Researcher: The target is a peptidase C2 calpain domain-containing protein from Panheteroptera, possibly just one domain of it: MYCSGNYQLAELNGEWKAGITAGGSRNDLELFSTNPQFLLSVGPKENHRTSVESYYSEENKFNKIMVSICLEQNQEKPLSHVAYFIYKTDKEERLSAEYFLVVPPEGDTGAFVNWRQLRHEFRLSPGLYVIIPATFLPNIVRKFTLTIQTFPPFYLKELPNCDQSLQ

The starting design is a 74-residue minibinder: VLVRRLPSPPGMVTYLIRMPRPSGSVSKESAPRYAESLARRLLAPGVDNFMIEVEDDDDEDDVEVIVRALVPVQ

Backbone model:
Amino acid sequence: MYCSGNYQLAELNGEWKAGITAGGSRNDLELFSTNPQFLLSVGPKENHRTSVESYYSEENKFNKIMVSICLEQNQEKPLSHVAYFIYKTDKEERLSAEYFLVVPPEGDTGAFVNWRQLRHEFRLSPGLYVIIPATFLPNIVRKFTLTIQTFPPFYLKELPNCDQSLQ
Amino acid sequence: VLVRRLPSPPGMVTYLIRMPRPSGSVSKESAPRYAESLARRLLAPGVDNFMIEVEDDDDEDDVEVIVRALVPVQ
């Protein structure tokens, strides 16, 4: 997806696959960690701060960037109950259950809802984030599209998944 | 607002919430937010994984919402 103008769009397709990438909610963090994970870089890299620096920086209070994130289910009824979670990270790699145990989401969509399109807007400091779309229960098979709209620079990519080795 | 606990599979609790449709103020998008707020008051602290389903018929005076929550495993 190519971005142009002041407000740009990027999107990626994904799928929850039973036994592979359909980890369900944070009720089970090991399973949750098997969901697809998408890296989002927001803002110029020179403005990025570590998670600790962001917590203490007054500059981040004034440097928030509006990011629109939409999760769309690509299949017909019945619609699954879905949500997504945003985690601040300092590295471009998948997050593990241990991370989710100690680090709360930077943002999320709240309760799981059976909507075709789930769109929320977030104000994010420049930095790296992982977006984790999930269904309410594990092992729900569904294709989806994740769409980001925000001001450049930003980029979106799926982080590699170990499909055959995950539970 | 009427709240009723329904039978649920093991590891879950289910609530039926029936709320009046005030003068057109409850919409498909706002009803889940209201139901989520109410559900958090009904659920024990630390129960954060729940789903909401809204049964909204524009011709009805009431909106029905189903809330299902995963209860923490031991």

How does it sit?

Modeller: Every structure and outcome here is computed, with no binding measured. Binder Phe50 and Ile52 form backbone hydrogen bonds with target Phe112, while binder Met51, on strand 3, lies against target His81, Phe112 and Phe136. The binder's first helix meets target Ala111 and Trp115, and its loop residue Asn49 reaches target Ser25 and Asn27.

Researcher: Binder Ile52 also touches target Ala111. What does Ile52→Val do?

Modeller: The modelled interface improves, making this the current lead. Valine keeps the same contacts, while binder Pro32 leaves target Trp115 and binder Phe50 leaves target Ala111. The contacts don't explain the gain.

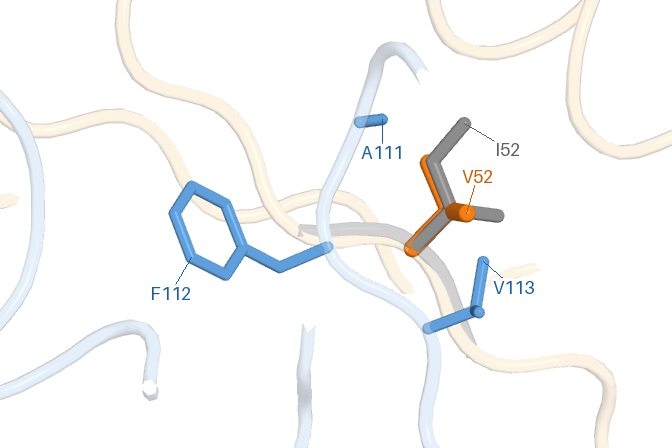
Ile52→Val, with the old side chain gray, the new one orange, and target Ala111, Phe112 and Val113 blue. In every panel, a dashed line is a polar contact in that particular model; some don't hold up in repeat predictions, and the text doesn't count them.

Researcher: What about Val52→Ala, Glu53→Met and Leu70→Ile? Val52 meets target Ala111 and Phe112, Glu53 hydrogen-bonds to target His81 and touches Asn114, and Leu70, on strand 4, contacts target Asn27 and Phe136.

Modeller: The modelled interface deteriorates sharply, and the binder has no reliable placement. Lost packing and a lost hydrogen bond could both contribute.

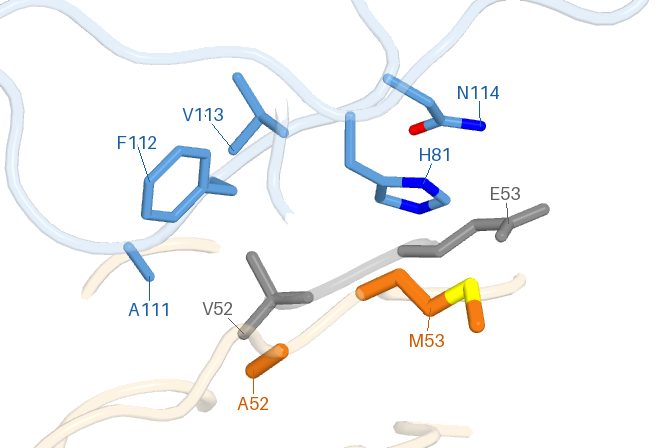
Val52→Ala and Glu53→Met, overlaid on the earlier pose, near target His81, Ala111, Phe112 and Asn114.

Researcher: And Met51→Val alone, against target His81, Phe112 and Phe136?

Modeller: A large deterioration follows, leaving no dependable pose. Short, branched valine probably cannot reach across those rings as flexible methionine does.

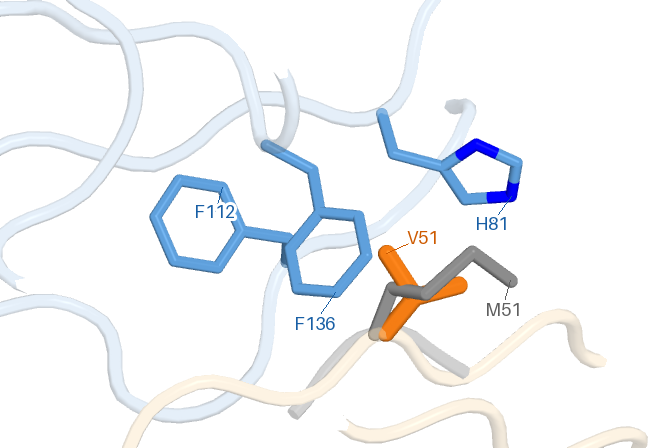
Met51→Val beside target His81, Phe112 and Phe136.

Researcher: Take Val13→Ala, Asn49→Glu and Glu53→Ser. Val13, on strand 2, has no lasting contact, Asn49 touches target Ser25 and Asn27, and Glu53 meets target His81 and Asn114.

Modeller: The modelled interface deteriorates. Glu49 gains a salt bridge to target Arg26, and Ser53 still bonds to target His81 but leaves Asn114. Binder Met12 and Met51 lose target Leu137 and Phe112 respectively. Other contacts form, so the cause is unclear.

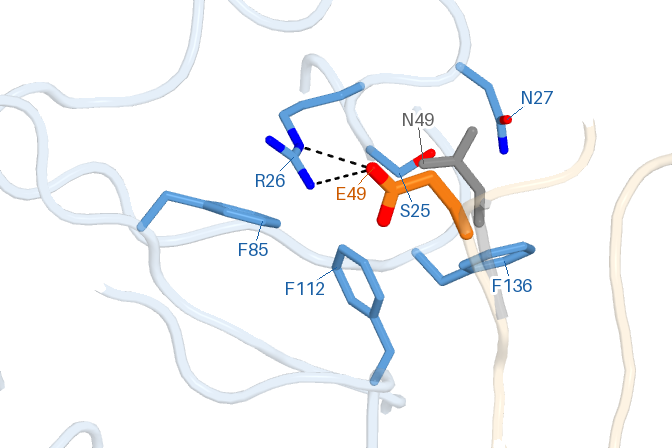
Asn49→Glu with target Ser25, Arg26 and Asn27.

Researcher: How does Val52→Tyr fare, next to target Ala111 and Phe112?

Modeller: It makes the modelled interface deteriorate severely, with no trustworthy pose. The bulky ring may crowd the backbone pairing.

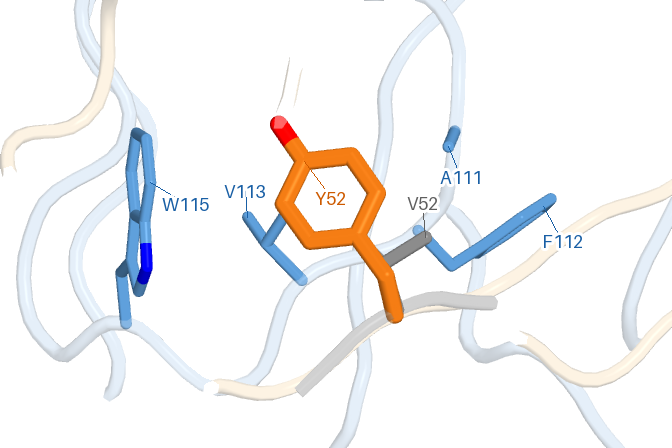
Val52→Tyr near target Ala111, Phe112, Val113 and Trp115.

Researcher: Consider Pro32→Leu, Asp48→Arg and Asn49→Asp. In the current lead, Pro32 in the helix and Asp48 in the loop lack stable contacts, while Asn49 touches target Ser25 and Asn27.

Modeller: The modelled interface improves greatly, and all three carry forward. Leu32 rests against target Val113 and Trp115. Arg48 lies along target Arg26 and Leu29, and Asp49 forms a salt bridge with that arginine. Both loop residues hydrogen-bond to its backbone and to target Asn27. Hydrophobic packing and polar anchoring probably combine, though their shares cannot be separated.

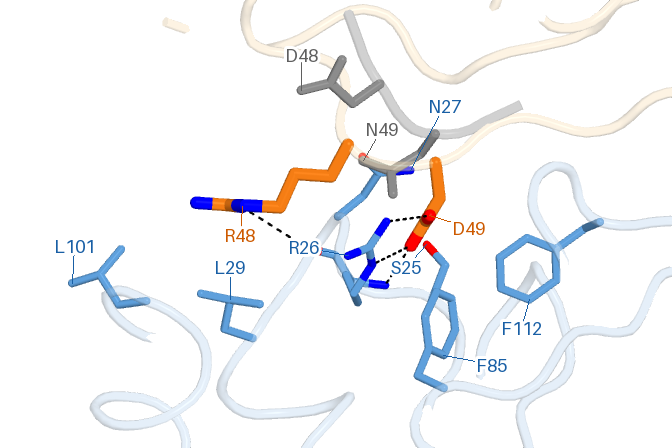
Asn49→Asp and Asp48→Arg with target Ser25, Arg26, Asn27 and Leu29.

Researcher: What of Ser8→Ala, in a loop with no persistent target contact?

Modeller: The modelled interface is essentially unchanged. Alanine doesn't engage the target either, and the current lead stays.

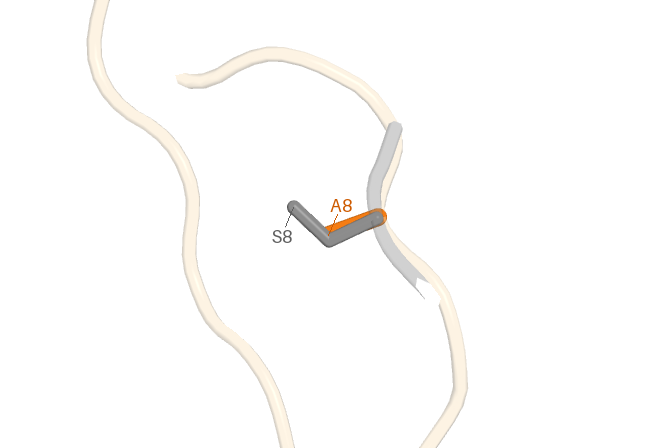
Ser8→Ala, with no target residue close enough to draw.

Researcher: Next are Arg48→Glu, Met51→Ile and Glu53→Phe. Arg48 holds target Arg26, Asn27 and Leu29, Met51 touches target His81 and Phe136, and Glu53 meets target His81 and Asn114.

Modeller: Here the modelled interface deteriorates markedly. Glu48 only grazes target Arg26 and Phe53 loses the bond to target His81, while Ile51 keeps methionine's partners. The missing polar contacts are plausible causes.

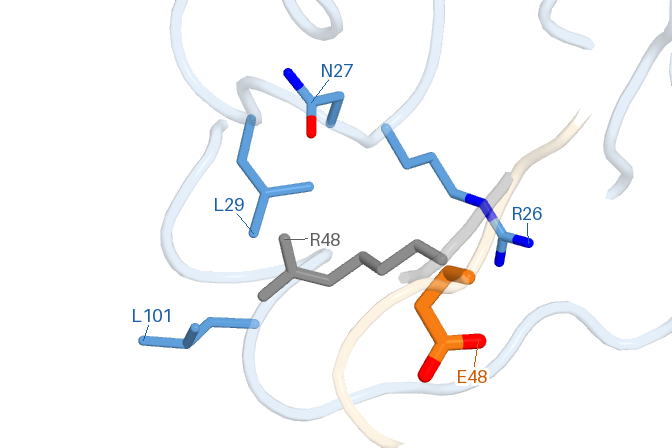
Arg48→Glu beside target Arg26, Asn27, Leu29 and Leu101.

Researcher: And Glu53→Arg alone, where glutamate hydrogen-bonds to target His81?

Modeller: The modelled interface deteriorates. Arginine touches target His81 and Asn114 without that bond, suggesting that the histidine prefers a hydrogen-bond acceptor here.

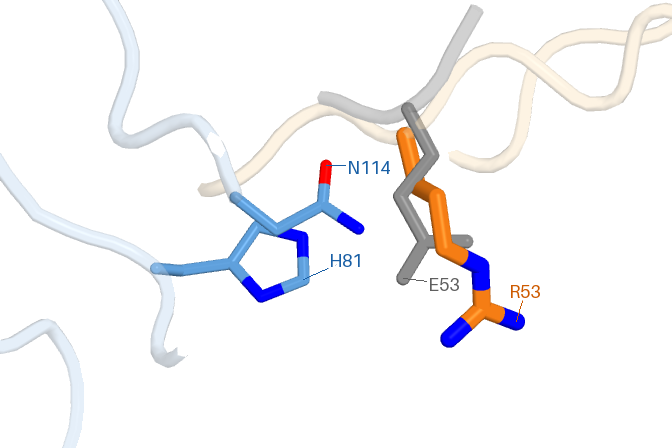
Glu53→Arg with target His81 and Asn114.

Researcher: How about Glu36→Tyr, Val52→Leu and Leu70→Phe? Helix residue Glu36 bonds to the backbone of target Ala111, Val52 touches that alanine, and Leu70 touches target Phe136.

Modeller: The modelled interface holds level, so none is kept. Tyr36 lies against target Gly110 and Ala111 without the bond, Leu52 preserves the backbone pairing, and Phe70 adds target Asn27 and Leu137. Extra packing may offset lost hydrogen bonds, including the binder loop's to target Asn27.

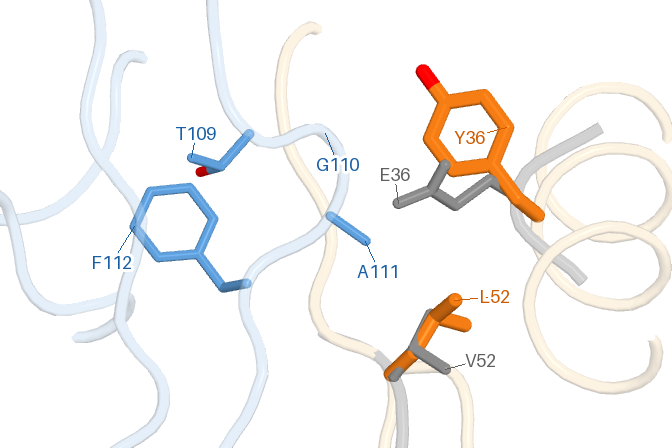
Val52→Leu and Glu36→Tyr near target Gly110, Ala111 and Phe112.

Researcher: Another variant has Met12→Trp, Glu53→Asp and Leu70→Ile. Met12, on strand 2, now lacks a stable contact, Glu53 meets target His81 and Asn114, and Leu70 meets target Phe136.

Modeller: The modelled interface improves, and this becomes the current lead. Trp12 reaches target Phe136 and Leu137, Asp53 keeps the bond to target His81, and Ile70 stays on target Phe136. Tryptophan plausibly suits that hydrophobic patch, but no variant isolates it.

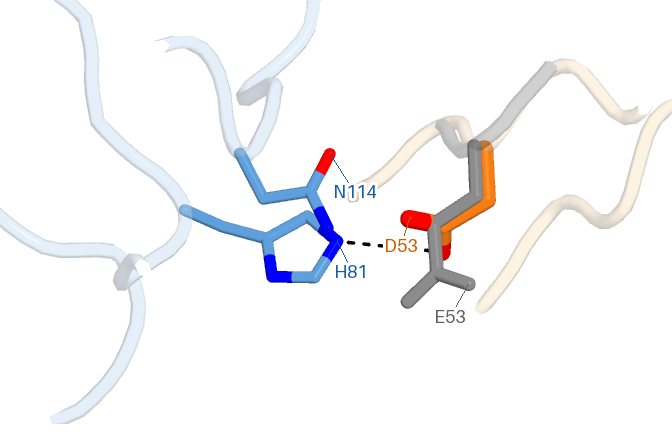
Glu53→Asp beside target His81 and Asn114.

Researcher: What does Ser30→Lys do, at a helix position without regular target contact?

Modeller: It leaves the modelled interface much as it was. Lysine finds no steady partner and isn't retained.

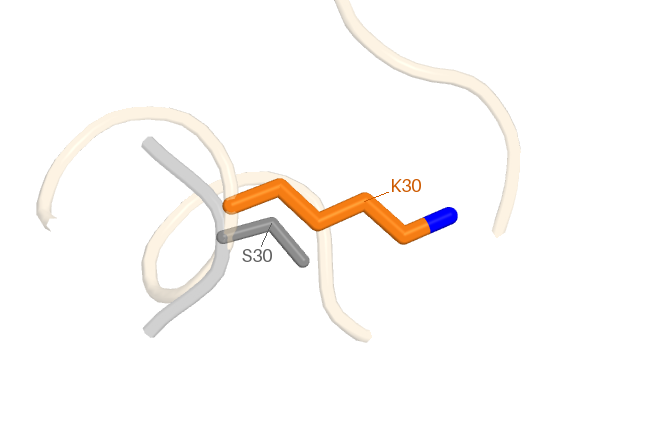
Ser30→Lys, with no target residue near enough to show.

Researcher: And Val52→Ile, restoring the original residue beside target Ala111 and Phe112?

Modeller: There is no appreciable change, and valine stays. The contacts match, so valine's earlier advantage seems to depend on the surrounding sequence.

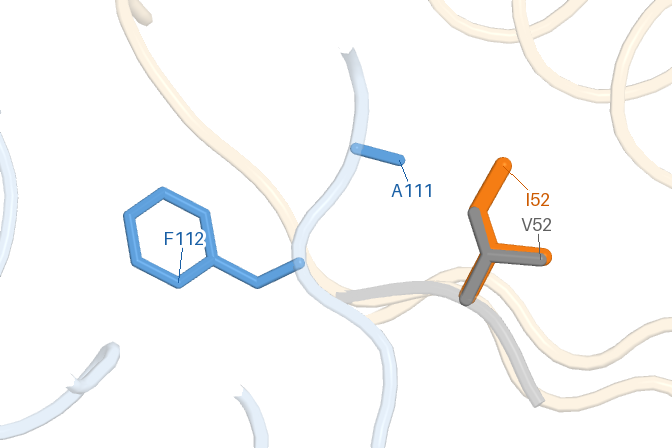
Val52→Ile with target Ala111 and Phe112.

Researcher: Take Asp49→Ser, Met51→Gly and Ala69→Ile. Asp49 pairs with target Arg26, Met51 contacts target His81 and Phe136, and Ala69, on strand 4, brushes that phenylalanine.

Modeller: The modelled interface deteriorates steeply, with no convincing pose. Removing both the salt bridge and methionine's packing is a likely cause, though Ile69 may contribute.

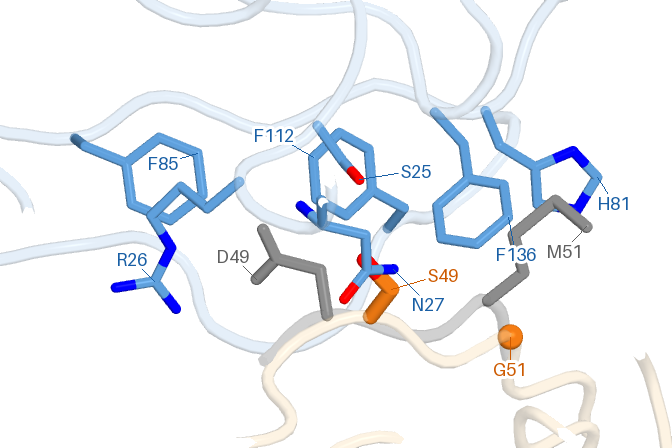
Asp49→Ser and Met51→Gly, overlaid on the earlier pose, near target Arg26, His81, Phe112 and Phe136.

Researcher: Suppose Asp49→Ser comes with Arg68→Glu and Ala69→Glu instead. Arg68, also on strand 4, only skims target His81 and Phe136.

Modeller: Again the deterioration is large. Both glutamates hardly reach target Phe136. Ser49 has no salt bridge to target Arg26, and binder Arg48 loses its hydrogen bonds to that residue while sitting near its positive charge. Aspartate may be what lets the two arginines lie together.

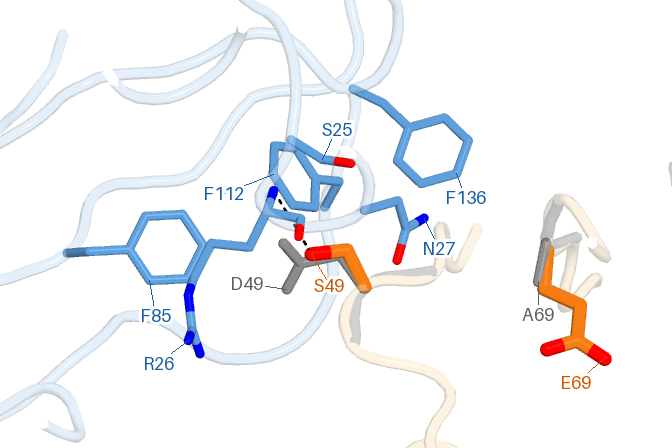
Asp49→Ser and Ala69→Glu with target Arg26, Asn27, Phe112 and Phe136.

Researcher: What about Val71→Leu, in a loop with no consistent target contact?

Modeller: The modelled interface stays about the same. Leucine gains no lasting contact and isn't carried forward.

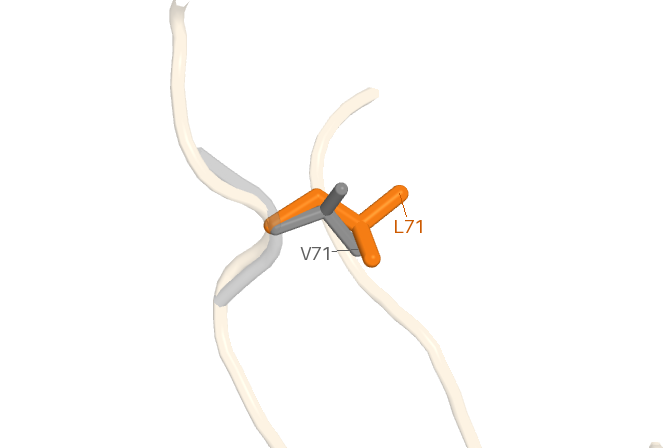
Val71→Leu, with no target residue within drawing range.

Researcher: And Val47→Thr, Asp49→Phe and Met51→Asp? Loop residue Val47 grazes target Asn27, Asp49 pairs with target Arg26, and Met51 rests on target His81 and Phe136.

Modeller: The modelled interface deteriorates heavily, and the binder's placement becomes uncertain. Losing the salt bridge and putting a charge against aromatic rings may both cost it.

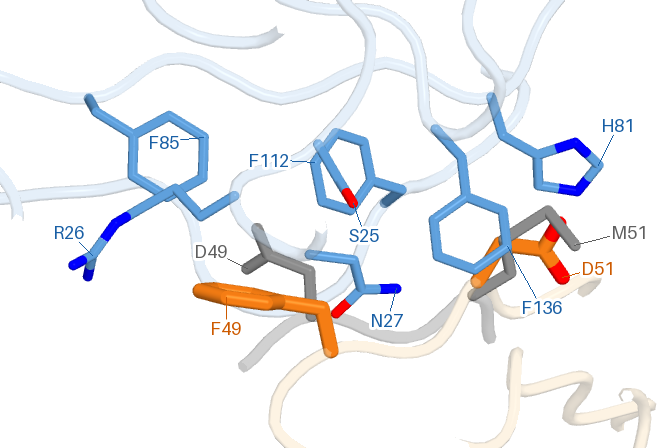
Asp49→Phe and Met51→Asp near target Arg26, His81, Phe112 and Phe136.

Researcher: Which design is best overall?

Modeller: The current lead, carrying Met12→Trp, Pro32→Leu, Asp48→Arg, Asn49→Asp, Ile52→Val, Glu53→Asp and Leu70→Ile. Its interface is confidently predicted and greatly improved over the start.

Its sequence is: VLVRRLPSPPGWVTYLIRMPRPSGSVSKESALRYAESLARRLLAPGVRDFMVDVEDDDDEDDVEVIVRAIVPVQ

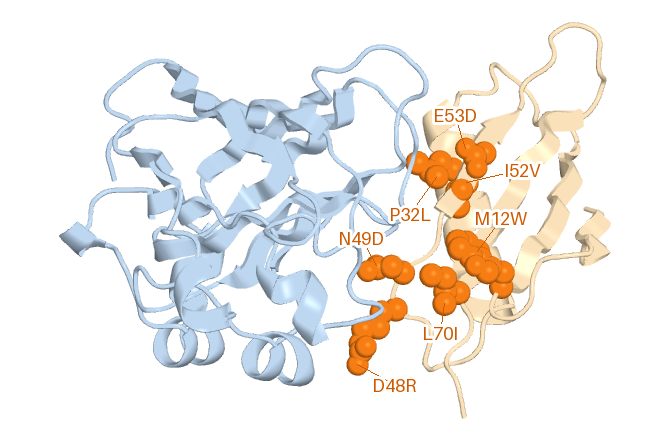
The final complex, with the target pale blue, the binder pale orange, and side chains that differ from the start as orange spheres.

Researcher: What does this target want from a binder?

Modeller: The predictions favor backbone pairing between binder positions 50 and 52 and target Phe112, with a moderate aliphatic side chain at 52. Alongside it, they favor methionine at 51 against target His81 and Phe136, and an acidic residue at 53 for that histidine. Binder Arg48 and Asp49 appear to suit the loop around target Arg26, binder Leu32 suits target Val113 and Trp115, and binder Trp12 and Ile70 suit the patch around target Phe136, although that evidence comes from grouped replacements.

The predictions argue against valine at binder position 51, tyrosine at 52 and arginine at 53, and, less directly, against giving up Arg48 or Asp49. The replacements away from the interface, at 8, 30 and 71, make little difference.